The target is a 3-hydroxymyristoyl/3-hydroxydecanoyl-(acyl carrier protein) dehydratase related enzyme from Gammaproteobacteria.

Target sequence: MQTQLPDFISFSEGLSDKEKPLLCGRFKLAADCIYLQGHFPSTPILPGVAQMDWVIQLAGQHWSTPTSIQRIEVLKFNDMILPGATVDLLIERKRDDCITFKYSDGDKALSSGRLVFN

Starting minibinder sequence: QNENEESPAFILLYYQSLNVVELADKYPSDFLKKMAKVAIKQIKEFQKKNKLSKLEEKMFKEVLKKLREVAAQ

All structures and binding changes described here were computed by a model, and none was measured.

Following Q16E, the binder was predicted to bind more weakly than the starting design. Q16, in the binder's first helix, had rested against target P47 and F77 and hydrogen-bonded to the backbone of G48. The mutant could not be placed reliably, so its contacts were unknown. Plausibly, glutamate's charge and its inability to donate a hydrogen bond suited this nonpolar spot poorly.

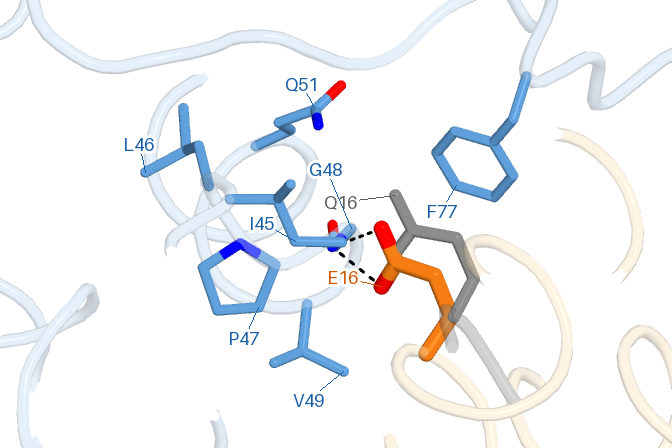
Q16E near target P47, G48 and F77, with the old side chain in gray, the new one in orange and target residues in blue. Only one of the repeated predictions is pictured each time, with dashes for its possible hydrogen bonds; a bond that most other predictions lack is treated as absent in the text.

In terms of predicted binding, Y15L with Q16F made the binder inferior to the starting design. Binder Y15 had lain against target F40 and I45. Again, no dependable pose emerged. Phenylalanine could not supply Q16's side-chain hydrogen bond, and leucine lacked tyrosine's ring, but either mutation could have been responsible.

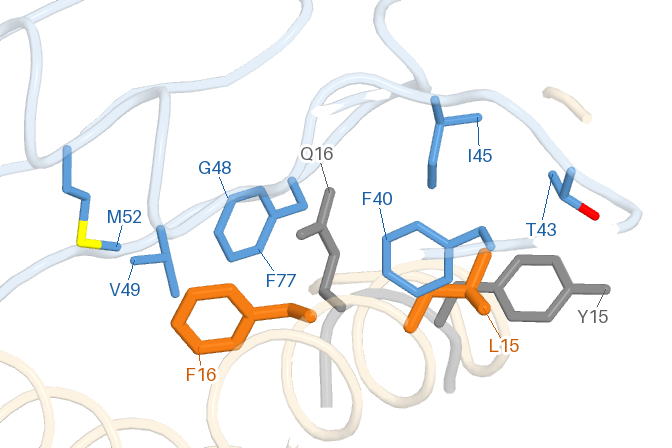
Y15L and Q16F near target F40, I45, G48 and F77.

Consider E22K, which left predicted binding about the same. In the first helix, binder E22 had touched target H39, whereas lysine hydrogen-bonded to the backbone of neighboring G38. Tolerance of a charge reversal suggested that this loop did not need an acidic partner. The starting design remained the current lead.

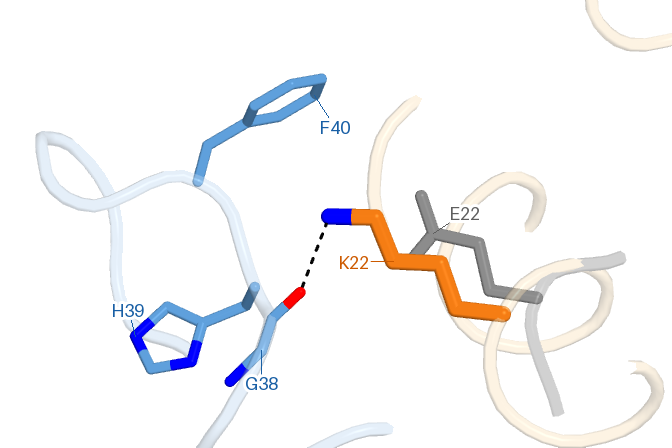
E22K beside target G38, H39 and F40.

Predicted affinity after K34V stood above that of the current lead. K34, in the binder's second helix, had contacted target I69 and Q70 and hydrogen-bonded to the I69 backbone. Valine gave up that bond and settled against R71 and I72. A compact nonpolar group probably fitted this strand better than a flexible lysine, whose charge may also have been unwelcome near R71. K34V was carried forward.

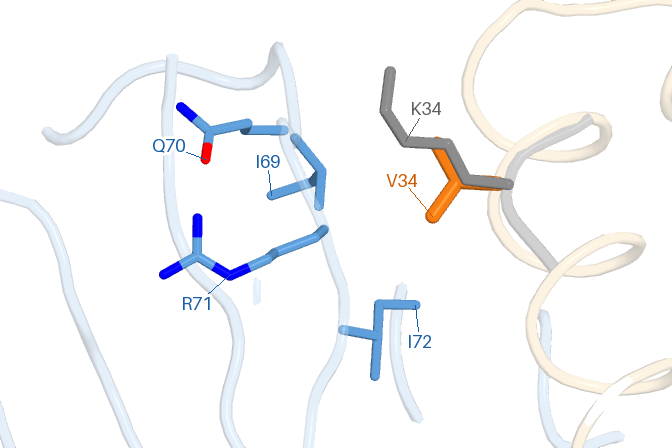
K34V beside target I69, Q70, R71 and I72.

Following L23F, the binder was expected to bind more strongly. Leucine, late in the first helix, had touched only target V49. Phenylalanine kept that contact and reached Y35, H39 and P47, while binder N19 gained a hydrogen bond to H39. The broad ring apparently covered aromatic and proline surfaces beyond leucine's reach. L23F joined the current lead.

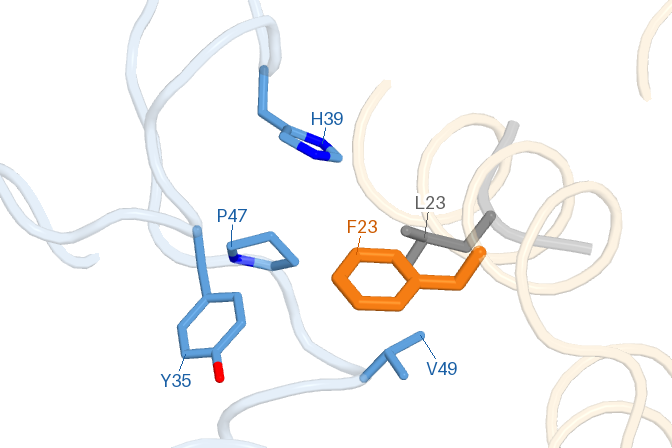
L23F among target Y35, H39, P47 and V49.

For modelled binding, Y27D with V38P made the binder far inferior to the current lead. Binder Y27, in the loop between the first two helices, had touched target M1, and binder V38 had met target L75. The mutant's position on the target was uncertain. Proline may have disrupted the second helix, and aspartate replaced a ring with a charge, but their effects could not be separated.

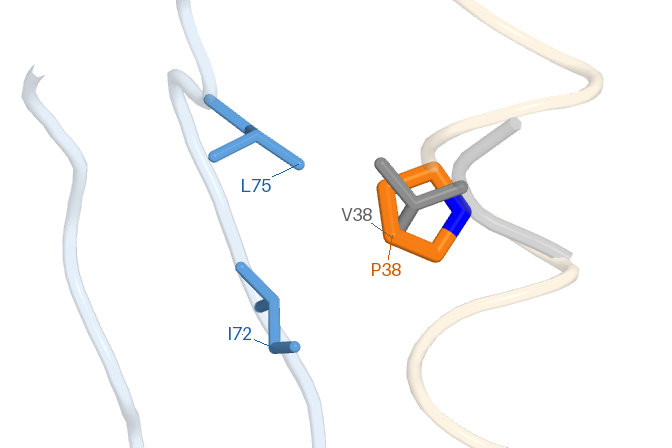
V38P near target I72 and L75.

Take V38L, which hurt predicted binding. Leucine kept valine's contact with target L75 and added I72. In the first helix, however, binder Y15 traded target T43 for I45, and binder N19 lost target F40. The longer side chain may have nudged the binder out of position, so reaching more of the target locally was no guarantee of improvement.

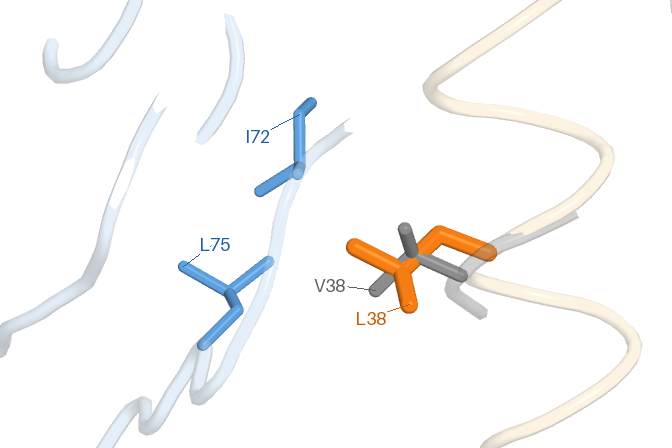
V38L against target I72 and L75.

Computed affinity after Y27F with L32F fell below that of the current lead. Binder F27 still touched target M1, and F32, in the second helix, added M1 to leucine's contact with V49. Meanwhile, binder N19 lost target F40 and binder F23 lost target H39. Extra bulk at 32 or the missing hydroxyl at 27 could have shifted the fit.

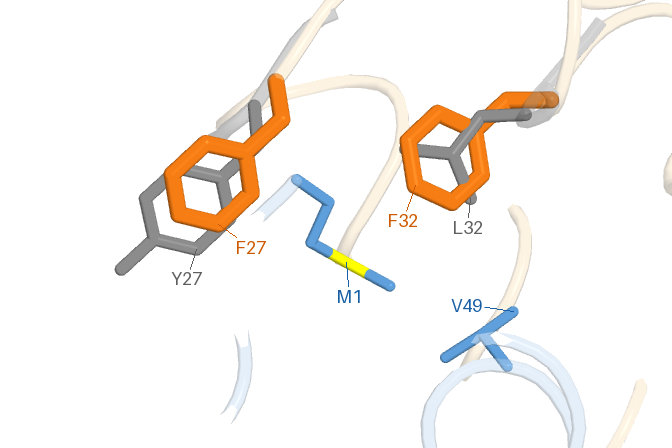
Y27F and L32F near target M1 and V49.

Following Y15H, the binder was predicted to bind about as strongly as before. Histidine retained tyrosine's contacts with target F40 and T43 and added I45. Binder Y14 and L18 picked up target F40 and H39, respectively, while binder N19 lost F40 and F23 lost H39. These exchanges seemed to cancel, and Y15 stayed.

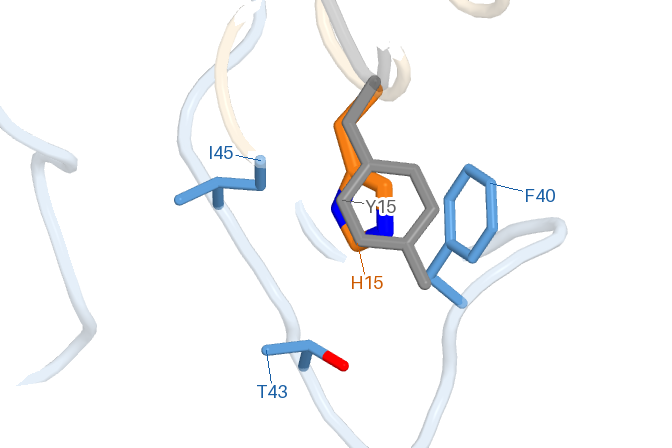
Y15H beside target F40, T43 and I45.

In predicted binding, L18I put the binder on par with the current lead. Leucine in the first helix had leaned on target F40, which isoleucine only grazed. Binder Q16 lost a hydrogen bond to the target's L46 backbone, and binder N19 lost its H39 bond and F40 contact. The contacts did not explain why these losses cost so little. L18 was retained.

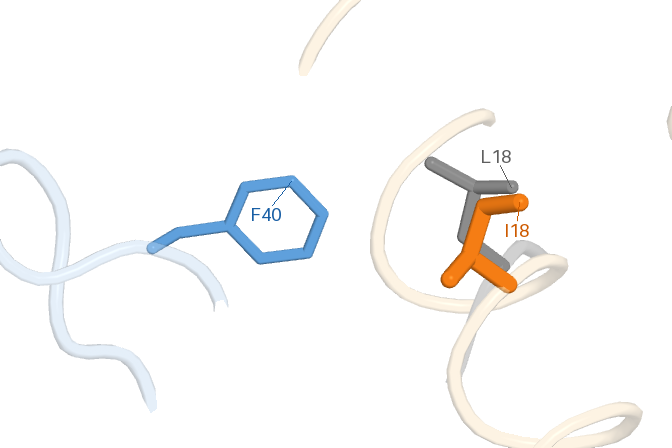
L18I near target F40.

Consider L12I with Y27I, which weakened predicted binding. At binder position 12, in the first helix, isoleucine met target F77, D79 and M80 just as leucine had. Binder I27 only brushed target M1, T3, V49 and D53, and binder N19 lost its bond to target H39. Looser packing at 27 was a possible cause, although neither mutation was tested alone.

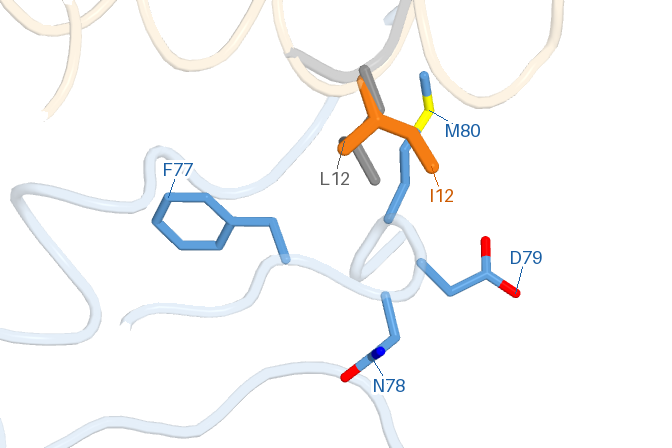
L12I beside target F77, N78, D79 and M80.

Predicted affinity after F31Y stood far below that of the current lead. F31, in the binder's second helix, had nestled among target M52, I56 and I69. Tyrosine exchanged M52 for M1 and hydrogen-bonded to the V49 backbone, while binder Q16 and N19 lost their bonds to target L46 and H39. Accommodating a hydroxyl in this greasy patch probably cost more than the new bond returned.

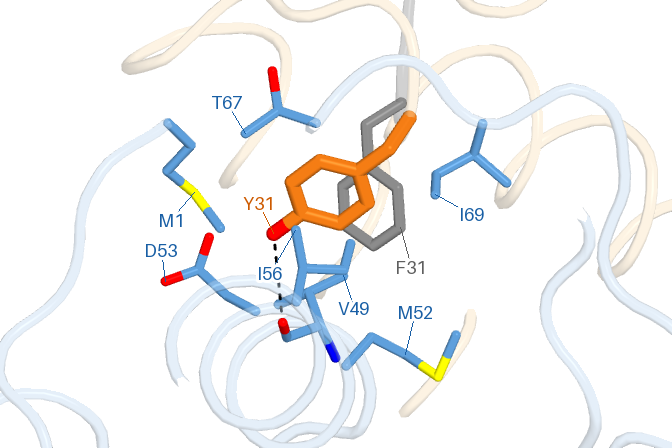
F31Y among target M1, V49, M52, I56 and I69.

Following V34S, the binder was modelled as binding much more weakly. Serine kept valine's contact with target I72 but lost R71. Binder V38 gained I72, and binder Q16 lost its bond to the target's L46 backbone. Serine offered little nonpolar surface, and together with the lysine comparison this suggested that the site preferred a compact hydrophobic group.

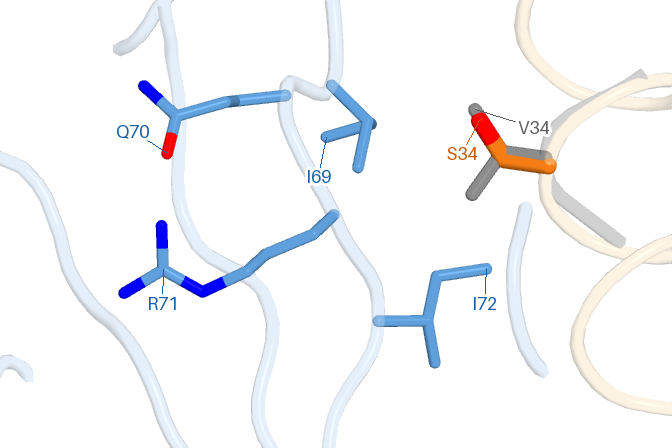
V34S beside target I69, R71 and I72.

In terms of expected binding, F31I left the binder on par with the current lead. Isoleucine held on to target I56 and I69 but lost M52, and binder M35 lost target I72. An aromatic ring thus appeared dispensable here, provided the replacement was nonpolar. The current lead kept F31.

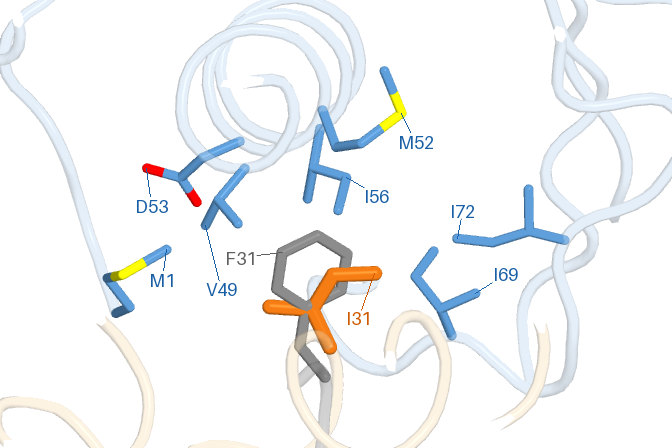
F31I near target M52, I56 and I69.

Take E22H, which made little difference to predicted binding. Like glutamate in the current lead, histidine touched target H39 and hydrogen-bonded to it. Since lysine had also been tolerated, binder position 22 seemed to accept varied polar side chains. E22 stayed.

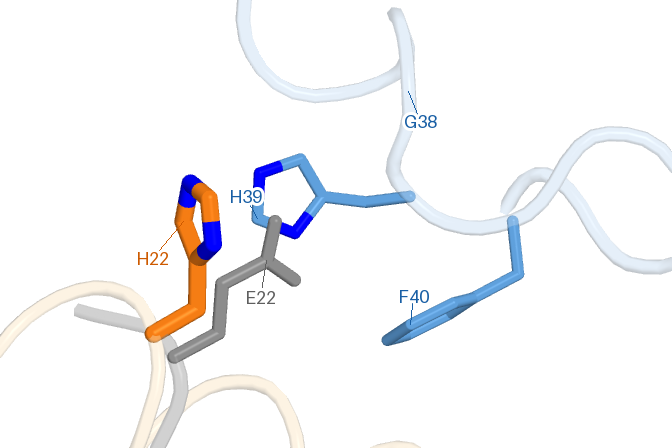
E22H beside target G38, H39 and F40.

Computed affinity after N19H stood above that of the current lead. In the first helix, histidine gave up asparagine's hydrogen bond to target H39, kept F40 and P47, and added I45. Binder Y27 moved from target M1 to V49 and D53, and binder F31 gained target V49 as L32 lost it. The ring may have filled the space between the target's loops better, reseating the binder. N19H was kept.

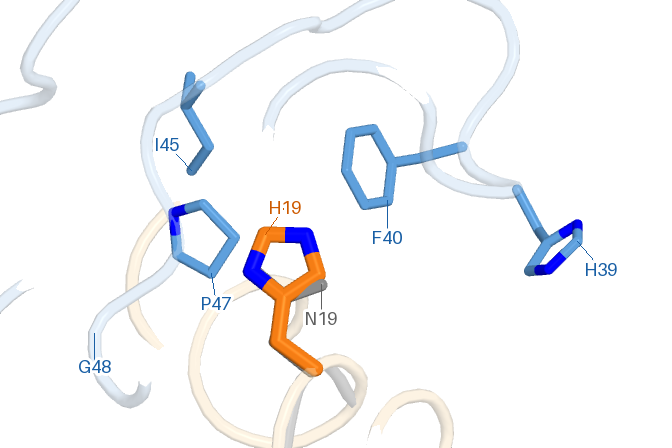
N19H among target H39, F40, I45 and P47.

Following D30N with F31L, the binder was predicted to bind more strongly. In the second helix, D30 had made no lasting target contact, whereas N30 touched S68 and hydrogen-bonded to the I69 backbone. Binder L31 kept target M52 and I56 and exchanged V49 for D53. Binder Y27 also gained target A50, and binder M35 gained G48. A neutral amide able to donate a hydrogen bond, a better-fitting nonpolar side chain, or both may have helped. Both mutations were kept.

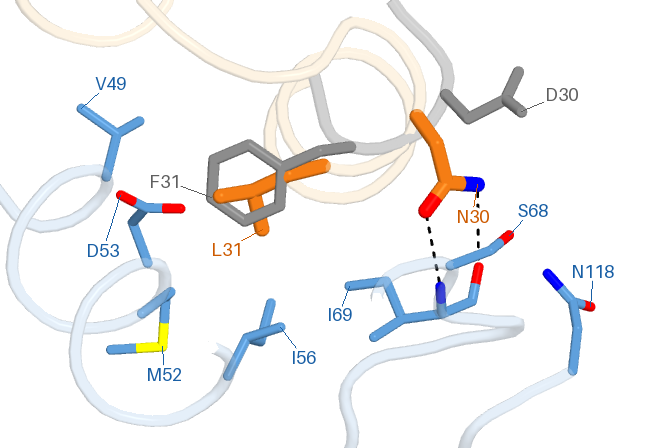
D30N and F31L near target M52, D53, I56, S68 and I69.

This mutant was the best overall. It carried N19H, L23F, D30N, F31L and K34V, had a confidently modelled interface, and was predicted to bind far better than the starting design.

Final sequence: QNENEESPAFILLYYQSLHVVEFADKYPSNLLKVMAKVAIKQIKEFQKKNKLSKLEEKMFKEVLKKLREVAAQ

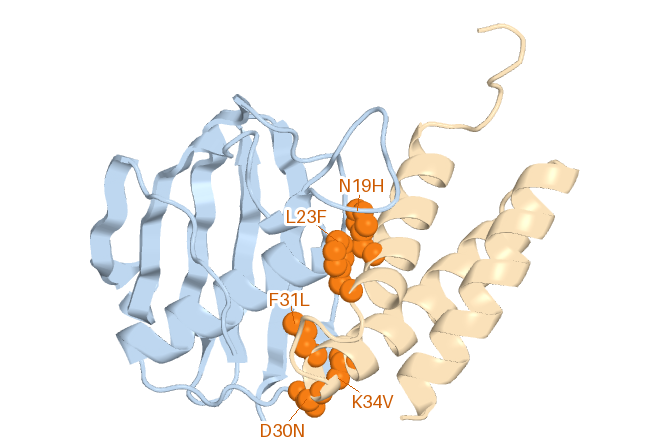
The final complex, with the target in pale blue, the binder in pale orange and side chains that differ from the start as orange spheres.

Taken together, the predictions favored two binder helices covering a largely nonpolar surface, with hydrogen bonds to the target's backbone. On the first helix, they favored rings at 19 and 23: histidine against target I45 and P47, and phenylalanine beside P47. Binder Q16, bonded to target G48, was best left alone. Binder L12 lay along target F77 to M80, though its importance was never isolated. Position 15 accepted tyrosine or histidine near target F40, while 18 and 22 tolerated the changes tried. In the binder's loop, Y27 covered target T3, V49, A50 and D53, and every replacement came within a pair predicted to bind worse.

On the second helix, the predictions favored a nonpolar side chain at 31 against target M52 and I56, with leucine alongside N30 the best combination. They favored compact valines at 34, against target I69, R71 and I72, and at 38, against target L75. Binder M35 and Q42, never varied, added packing around target V49 and a bond to the L75 backbone, respectively. The changes to avoid, by these predictions, were glutamate at 16, tyrosine at 31, serine or lysine at 34, and leucine or probably proline at 38.